Designing a minibinder for an Apteryx sorting nexin

The target is a sorting nexin/Vps5-like C-terminal domain-containing protein from Apteryx.

Target sequence: MFPSCRFFLKVSELFDKTRKIEARVSADEDLKLSDLLKYYLRESQAAKDLLYRRSRSLVDYENANKALDKARAKNKDVLQAETTQQICCQKFEKISESAKQELIDFKTRRVAAFRKNLVELAELELKHAKVIVILFGL

Starting binder: GIKREVEELFRQVQSKADELESRGESDEAEVLIELKQKLTRIADENRDNPVILQAIKRILTLALKQQELLSQLN

Predicted starting complex, target first:
């Protein structure tokens, strides 16, 4: 066995260890970004679905208002139309208050997830850099 | 070199934070400003260490990319 061969094997092992660390860090970063994007897409869809439900309840309320106007003009079935209009009004108001609070909560969670992901990414990159410094004696 | 690249990225992070503040997105801007402040301290402590400066460059680049993607999802 030759001394230059043993030295080459040591250097090769060092570079291989470095490459494995870098590959693991890069894979972890990709998974973190992918998980964050999937989370945001689900949250955005939930927010859109909530606003859609509110929009539907507004249409129901508007139709109930029109039905009440017609009932009053004909002086027929007014109490039933008033009851329906009040139910639709209360449903719309409840959904609207819930939607307002849930949208605030979505925004708060979005910022918290952004902060958490960014902190974890920064820690991973700095940890990797410190390992490289140690391996190369910097 | 890498020092200039890092300084440019700090400027870009500040500009994005200012843009977010002008749109009323103060909480997101605060996240970017906190990151900038912490990494500026680390960059100053390691100004002659290109491995650390390269890590800072990568962190700032990824932060700007993530913020841009979040803006597109809204």
């Amino acid at each position: 066995m030759f001394p230059s061969c043993r030295f080459f094997l040591k250097v090769s092992e060092l570079f291989d260890k470095t490459r494995k660390i870098e590959a693991r860090v890069s894979a972890d970063e990709d998974l973190k970004l992918s998980d964050l994007l999937k989370y945001y897409l689900r949250e955005s869809q939930a927010a859109k679905d909530l606003l859609y439900r509110r929009s539907r309840s507004l249409v129901d309320y508007e139709n109930a208002n029109k039905a009440l106007d017609k009932a009053r003009a004909k002086n027929k079935d007014v109490l039933q139309a008033e009851t329906t209009q009040q139910i639709c009004c209360q449903k719309f108001e409840k959904i609207s208050e819930s939607a307002k609070q849930e949208l605030i909560d979505f925004k708060t969670r979005r910022v918290a997830a952004f902060r958490k992901n960014l902190v974890e990414l920064a820690e991973l990159e700095l940890k990797h850099a410190k390992v490289i410094v140690i391996l190369f004696g910097l | 070199g890498i020092k200039r690249e890092v300084e440019e990225l700090f400027r870009q992070v500040q500009s994005k934070a200012d843009e977010l503040e002008s749109r009323g997105e103060s909480d997101e801007a605060e996240v970017l400003i906190e990151l900038k402040q912490k990494l500026t301290r680390i960059a100053d402590e390691n100004r002659d260490n290109p491995v650390i400066l390269q890590a800072i460059k990568r962190i700032l680049t990824l932060a700007l990319k993530q913020q841009e993607l979040l803006s597109q999802l809204n």

All structures and binding effects here come from computation rather than measurement.

1. Problem: What happens when the binder's Leu70, on helix 3, is mutated to Asn? Solution: The mutation is predicted to be neutral, so the starting design remains the parent. Leu70 rests against the target's Tyr40 and Phe114. Asn gives up Phe114 but touches and hydrogen-bonds to Tyr40 and Arg110. The polar contacts may roughly repay the lost hydrophobic one.

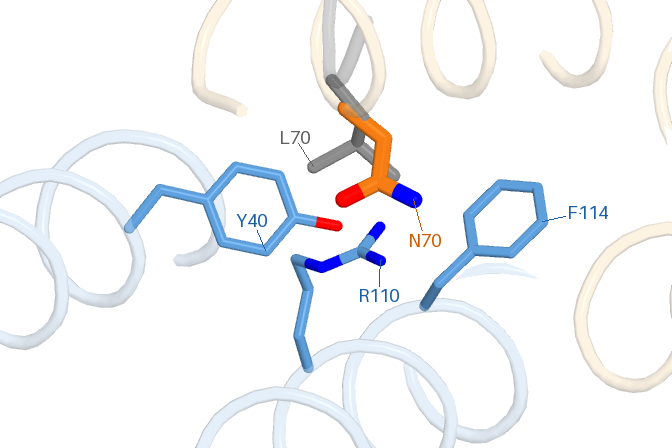
Leu70 to Asn beside Tyr40, Arg110 and Phe114, with the old side chain gray, the new one orange and target residues blue. Only one of the repeated predictions is pictured each time, with dashes for its possible hydrogen bonds; the description keeps to bonds found in a majority of the models.

2. Problem: How does the binder respond to Val51 to Ala, on helix 3? Solution: This is predicted to be deleterious and is dropped. Val51 sits against a hydrophobic patch formed by the target's Ala129, Ile132 and Val133. Ala may be too small to cover it, but the mutant's modelled placement is too uncertain to show its contacts.

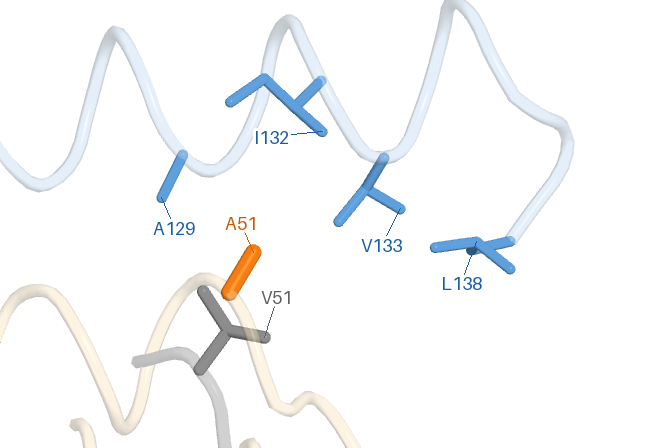
Val51 to Ala with the target's Ala129, Ile132, Val133 and Leu138.

3. Problem: What does Leu73 to Tyr do at the end of the binder's helix 3? Solution: It is predicted to be beneficial, and this design becomes the parent. Leu73 touches the target's Tyr40, whereas Tyr lies against Leu37 and makes a backbone hydrogen bond with Ser44. A longer side chain with a polar tip may suit this edge of the interface.

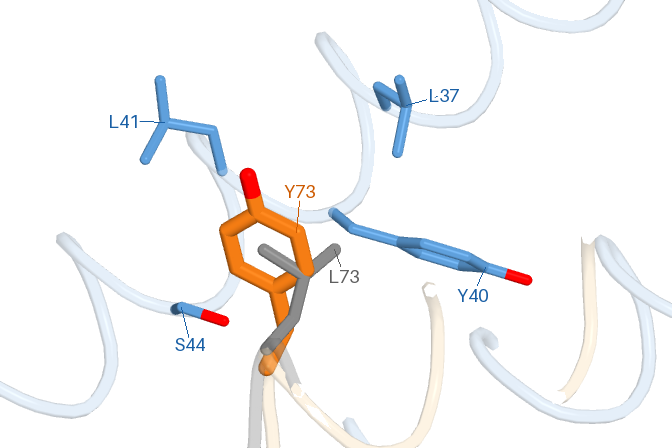
Leu73 to Tyr with the target's Leu37, Tyr40, Leu41 and Ser44.

4. Problem: What is the effect of Glu25 to Asp, in the loop before the binder's helix 2? Solution: The predicted effect is neutral, and the parent stays. Glu25 forms salt bridges with the target's Lys107 and Arg110, while the shorter Asp reaches only Lys107. This suggests that the bridge to Arg110 contributes little.

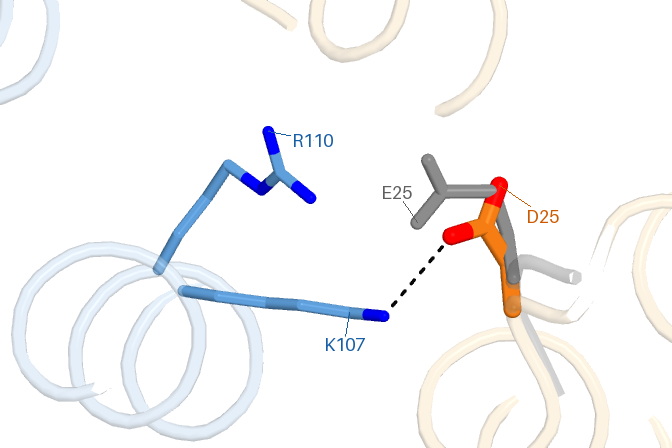
Glu25 to Asp near the target's Lys107 and Arg110.

5. Problem: And what about Glu25 to Gly in the same loop? Solution: Gly is predicted to be beneficial and is carried forward. The salt bridges to the target's Lys107 and Arg110 vanish, and Gly has no lasting contact of its own. The binder's Glu28 picks up the target's Val111, but it also does so with Asp25, so the contacts do not explain the gain. Perhaps Gly lets the loop turn more comfortably.

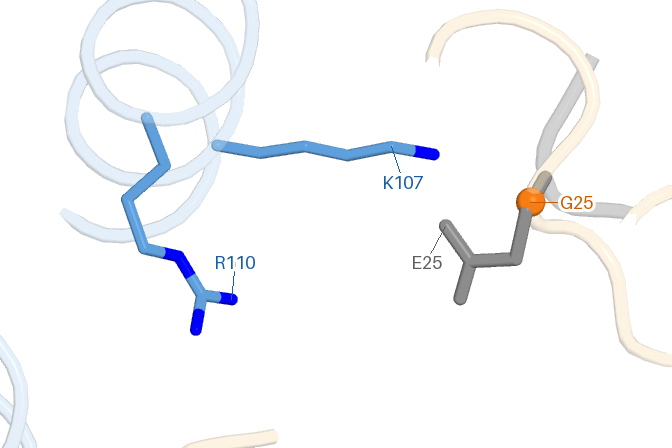
Glu25 to Gly near the target's Lys107 and Arg110.

6. Problem: How does Leu35 to Phe fare on the binder's helix 2? Solution: The prediction is neutral, leaving the parent unchanged. Leu35 only grazes the target's Leu118 and Ala122, and the larger ring settles against both. However, the binder's Ala63 loses touch with Leu118, so Phe may simply take over surface that was already covered.

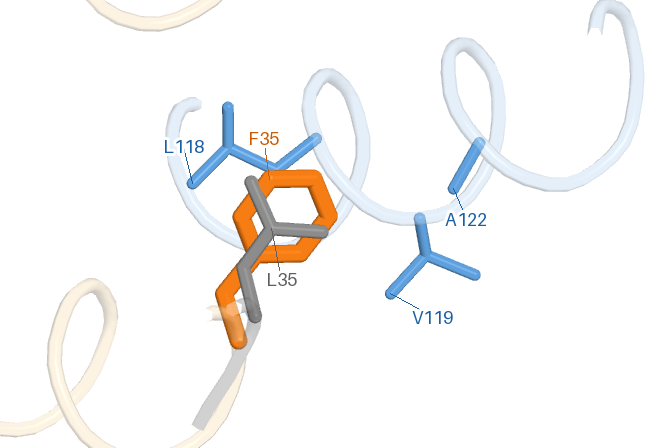
Leu35 to Phe with the target's Leu118, Val119 and Ala122.

7. Problem: What if the binder receives Leu35 to Phe together with Leu70 to Val? Solution: The pair is predicted to be beneficial, and both enter the parent. Phe35 again meets the target's Leu118 and Ala122. Val70 keeps Leu70's contacts with the target's Leu36, Tyr40 and Phe114 but releases Leu37. The binder's Gln66 gains contact with Leu36 and Phe114 and a hydrogen bond to the Phe114 backbone, while its Tyr73 loses the bond with Ser44. Since Phe35 alone is neutral, Val70 appears to make the difference, possibly by letting helix 3 sit closer, though it may need Phe35 to do so.

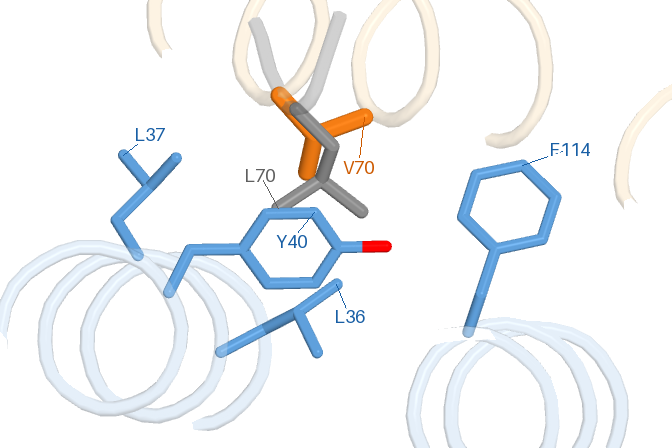
Leu70 to Val with the target's Leu36, Leu37, Tyr40 and Phe114.

8. Problem: What follows from Tyr73 to Leu, which restores the binder's original residue? Solution: The reversal is predicted to be deleterious, so Tyr stays. In this parent Tyr73 lies against the target's Tyr40 and Leu41, whereas Leu touches only Leu37. The binder's Gln66 also loses Phe114 and Leu118 on the target, including its backbone hydrogen bond. A new salt bridge from the binder's Asp27 to the target's Lys107 apparently cannot compensate.

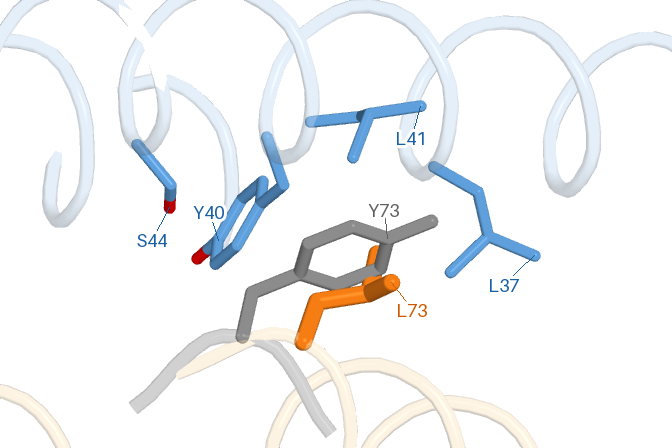
Tyr73 to Leu with the target's Leu37, Tyr40, Leu41 and Ser44.

9. Problem: What comes of Ser26 to Pro, at the start of the binder's helix 2? Solution: This design is predicted to be neutral and is not kept. Neither residue engages the target consistently. Proline often fits the first turn of a helix, which may be why it is tolerated.

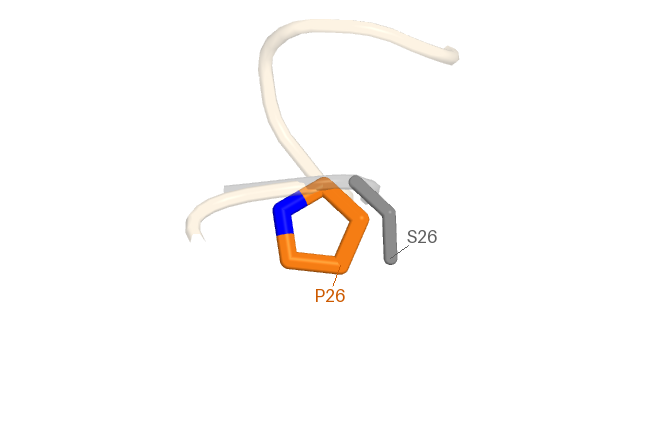
Ser26 to Pro, with no target residue near enough to draw.

10. Problem: How does Gln14 to Arg, on the binder's helix 1, affect the design? Solution: It is predicted to be neutral, and the parent stands. Gln14 stays clear of the target, but Arg forms a salt bridge with its Glu123. The binder's Ile2, Val6 and Phe10 also reach the target's Val133, Lys130 and Leu126, respectively. Meanwhile, helix 2 loses contacts with the target's Val111, Phe114 and Arg115. The binder seems to trade the grip of one helix for that of another.

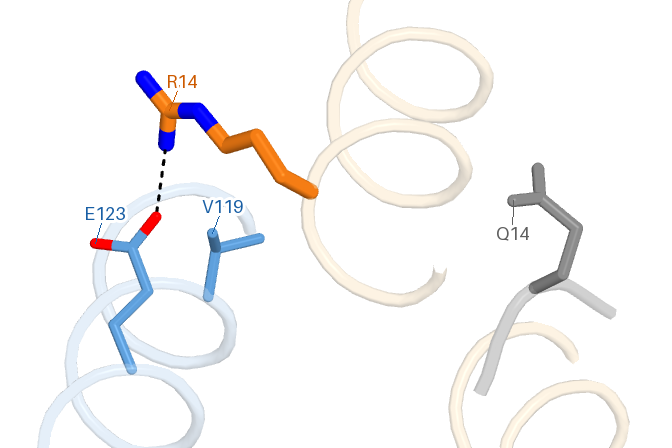
Gln14 to Arg near the target's Val119 and Glu123, with the old binder overlaid on the new pose.

11. Problem: What does Glu28 to Asp do on the binder's helix 2? Solution: A deleterious effect is predicted, and Glu is retained. Glu28 only brushes the target's Arg110, Val111 and Phe114, while Asp makes a salt bridge with Arg110. Despite some gains elsewhere, the binder's Gln66 loses its contact and backbone hydrogen bond with Phe114, and its Leu62 leaves the target's Glu29. The shorter bridge may pull the binder away from a better fit.

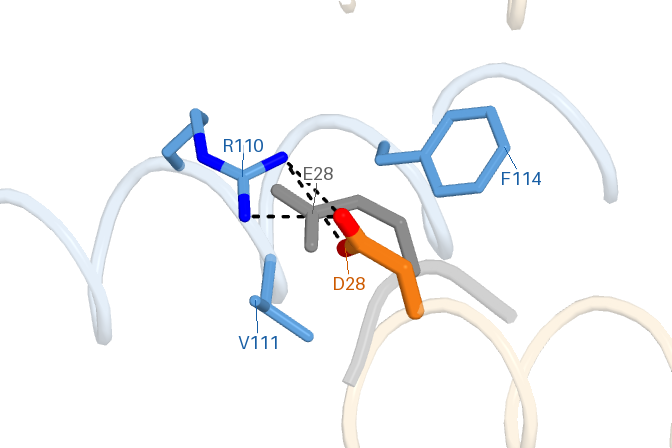
Glu28 to Asp with the target's Arg110, Val111 and Phe114.

12. Problem: What happens when Lys3 to Glu, on the binder's helix 1, accompanies Ser26 to Pro? Solution: Together they are predicted to be neutral, and neither is adopted. Neither position holds a contact with the target before or after, which probably explains why even a charge reversal matters so little.

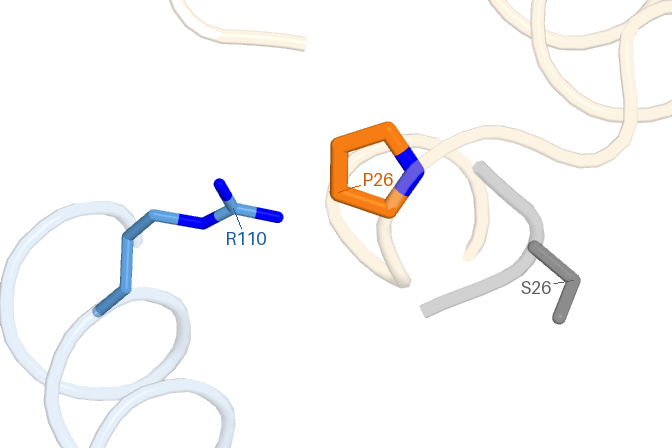
Ser26 to Pro near the target's Arg110, with the old binder overlaid on the new pose.

13. Problem: How does the design take Phe10 to Ile, on the binder's helix 1? Solution: The swap is predicted to be neutral, so Phe remains. Neither side chain makes persistent contact with the target, and Ile preserves the hydrophobic character that the binder's own fold may need here.

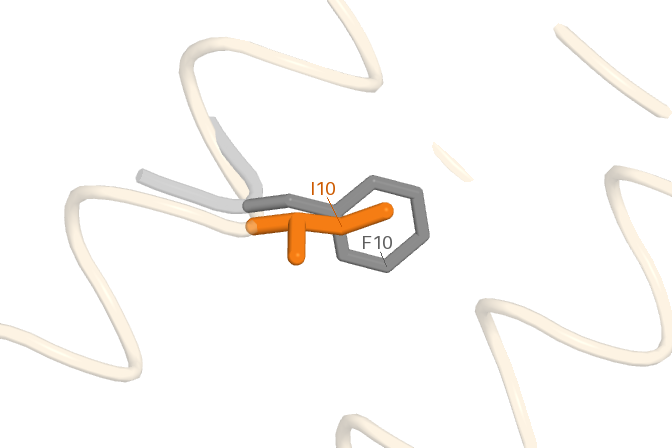
Phe10 to Ile, with no target residue within drawing range.

14. Problem: What results from Ile59 to Pro plus Leu62 to Phe, in the middle of the binder's helix 3? Solution: The combination is predicted to be strongly deleterious and is discarded. Ile59 touches the target's Ala122, Glu125 and Leu126, and Pro loses Leu126. At 62, Phe exchanges the target's Glu29 for Lys32, Leu33, Leu118 and Leu121. The binder's Gln66 loses Leu33, Leu118 and its bond to the Phe114 backbone. Proline could distort the helix and the ring could crowd the interface, but their effects cannot be separated.

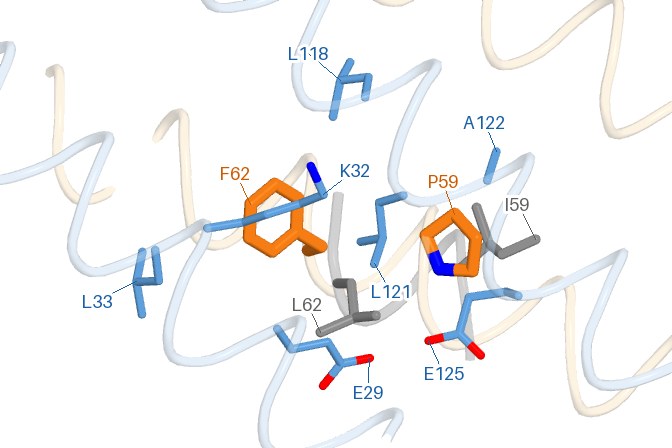
Ile59 to Pro and Leu62 to Phe among target residues including Glu29, Leu33, Leu118, Ala122 and Glu125.

15. Problem: How do Ile52 to Val and Val70 to Phe fare together on the binder's helix 3? Solution: They are predicted to be strongly deleterious, and the parent is kept. Both Ile and Val at 52 merely skim the target's Ala129. Phe70 keeps the target's Tyr40 and Phe114 but swaps Leu36 for Arg110. The ring may be too bulky for a site that accepts Val, Leu and Asn, although Val52 could also contribute, perhaps through the binder's fold.

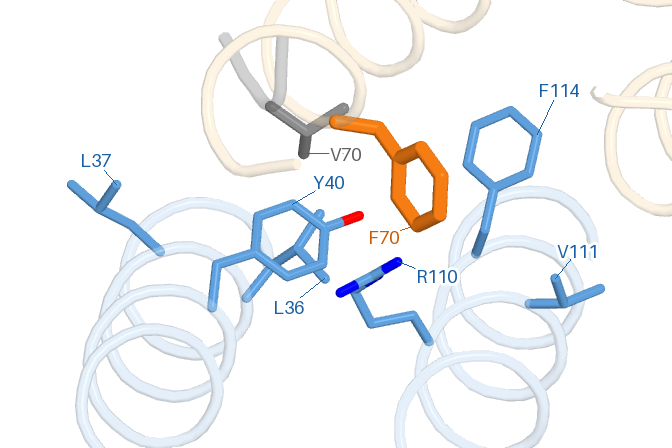
Val70 to Phe among target residues including Leu36, Tyr40, Arg110 and Phe114.

16. Problem: What is the result of Tyr73 to Glu, at the end of the binder's helix 3? Solution: Glu is predicted to be neutral and does not replace Tyr. It gives up the target's Tyr40, keeps Leu41 and adds Leu37, which the binder's Leu69 releases. An aromatic ring therefore seems unnecessary. Unlike Leu, both Tyr and Glu have a polar tip and reach Leu41 in this background, and either feature might matter.

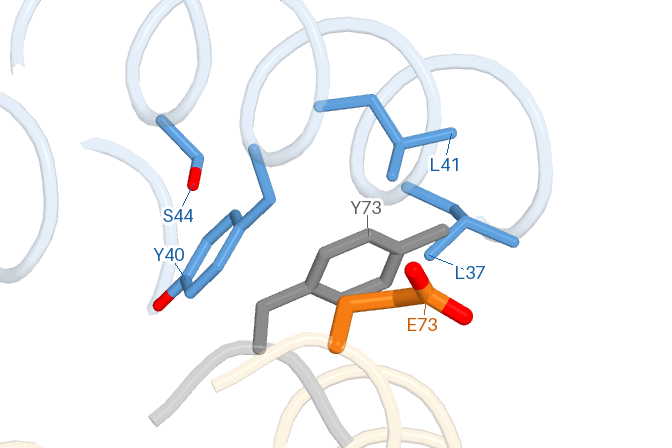
Tyr73 to Glu with the target's Leu37, Tyr40, Leu41 and Ser44.

The best design overall is design 7, which carries Glu25 to Gly, Leu35 to Phe, Leu70 to Val and Leu73 to Tyr. It is predicted to bind far better than the starting design, and its interface is modelled with confidence.

Final binder: GIKREVEELFRQVQSKADELESRGGSDEAEVLIEFKQKLTRIADENRDNPVILQAIKRILTLALKQQELVSQYN

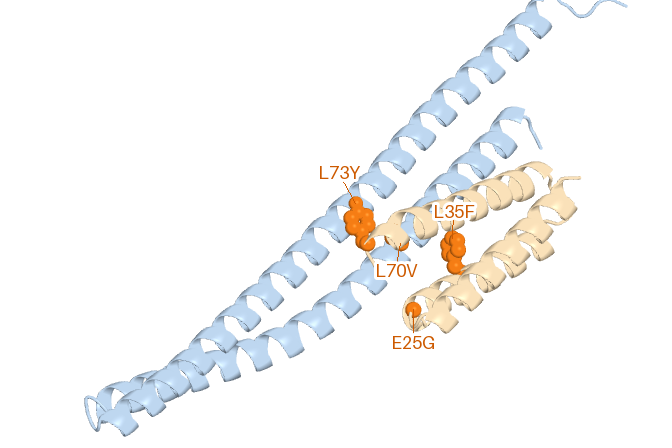
The final complex, with the target pale blue, the binder pale orange and side chains that differ from the start as orange spheres.

The predictions favor a largely hydrophobic interface carried by the binder's helices 2 and 3. On helix 3, Val51 covers the target's Ala129, Ile132 and Val133, and Ile59 meets Ala122 and Leu126. Position 70 does best with a compact Val against the target's Leu36, Tyr40 and Phe114, at least alongside Phe35. At 73, Tyr or Glu is preferred to Leu. On helix 2, the binder's Val31 and Leu32 lie against the target's Phe114, while Phe35 covers Leu118 and Ala122.

Among the polar residues, the binder's Gln66 looks especially worth preserving. It hydrogen-bonds to the target's Asn117 and the Phe114 backbone, and several weaker-scoring designs lose the latter bond. The binder's Glu34 and Arg58 pair with the target's Arg115 and Glu125, but added salt bridges bring no predicted gain, and loop position 25 does better with Gly than with an acid. The predictions argue against Ala at 51, Asp at 28, Pro59 combined with Phe62, and Phe70 combined with Val52.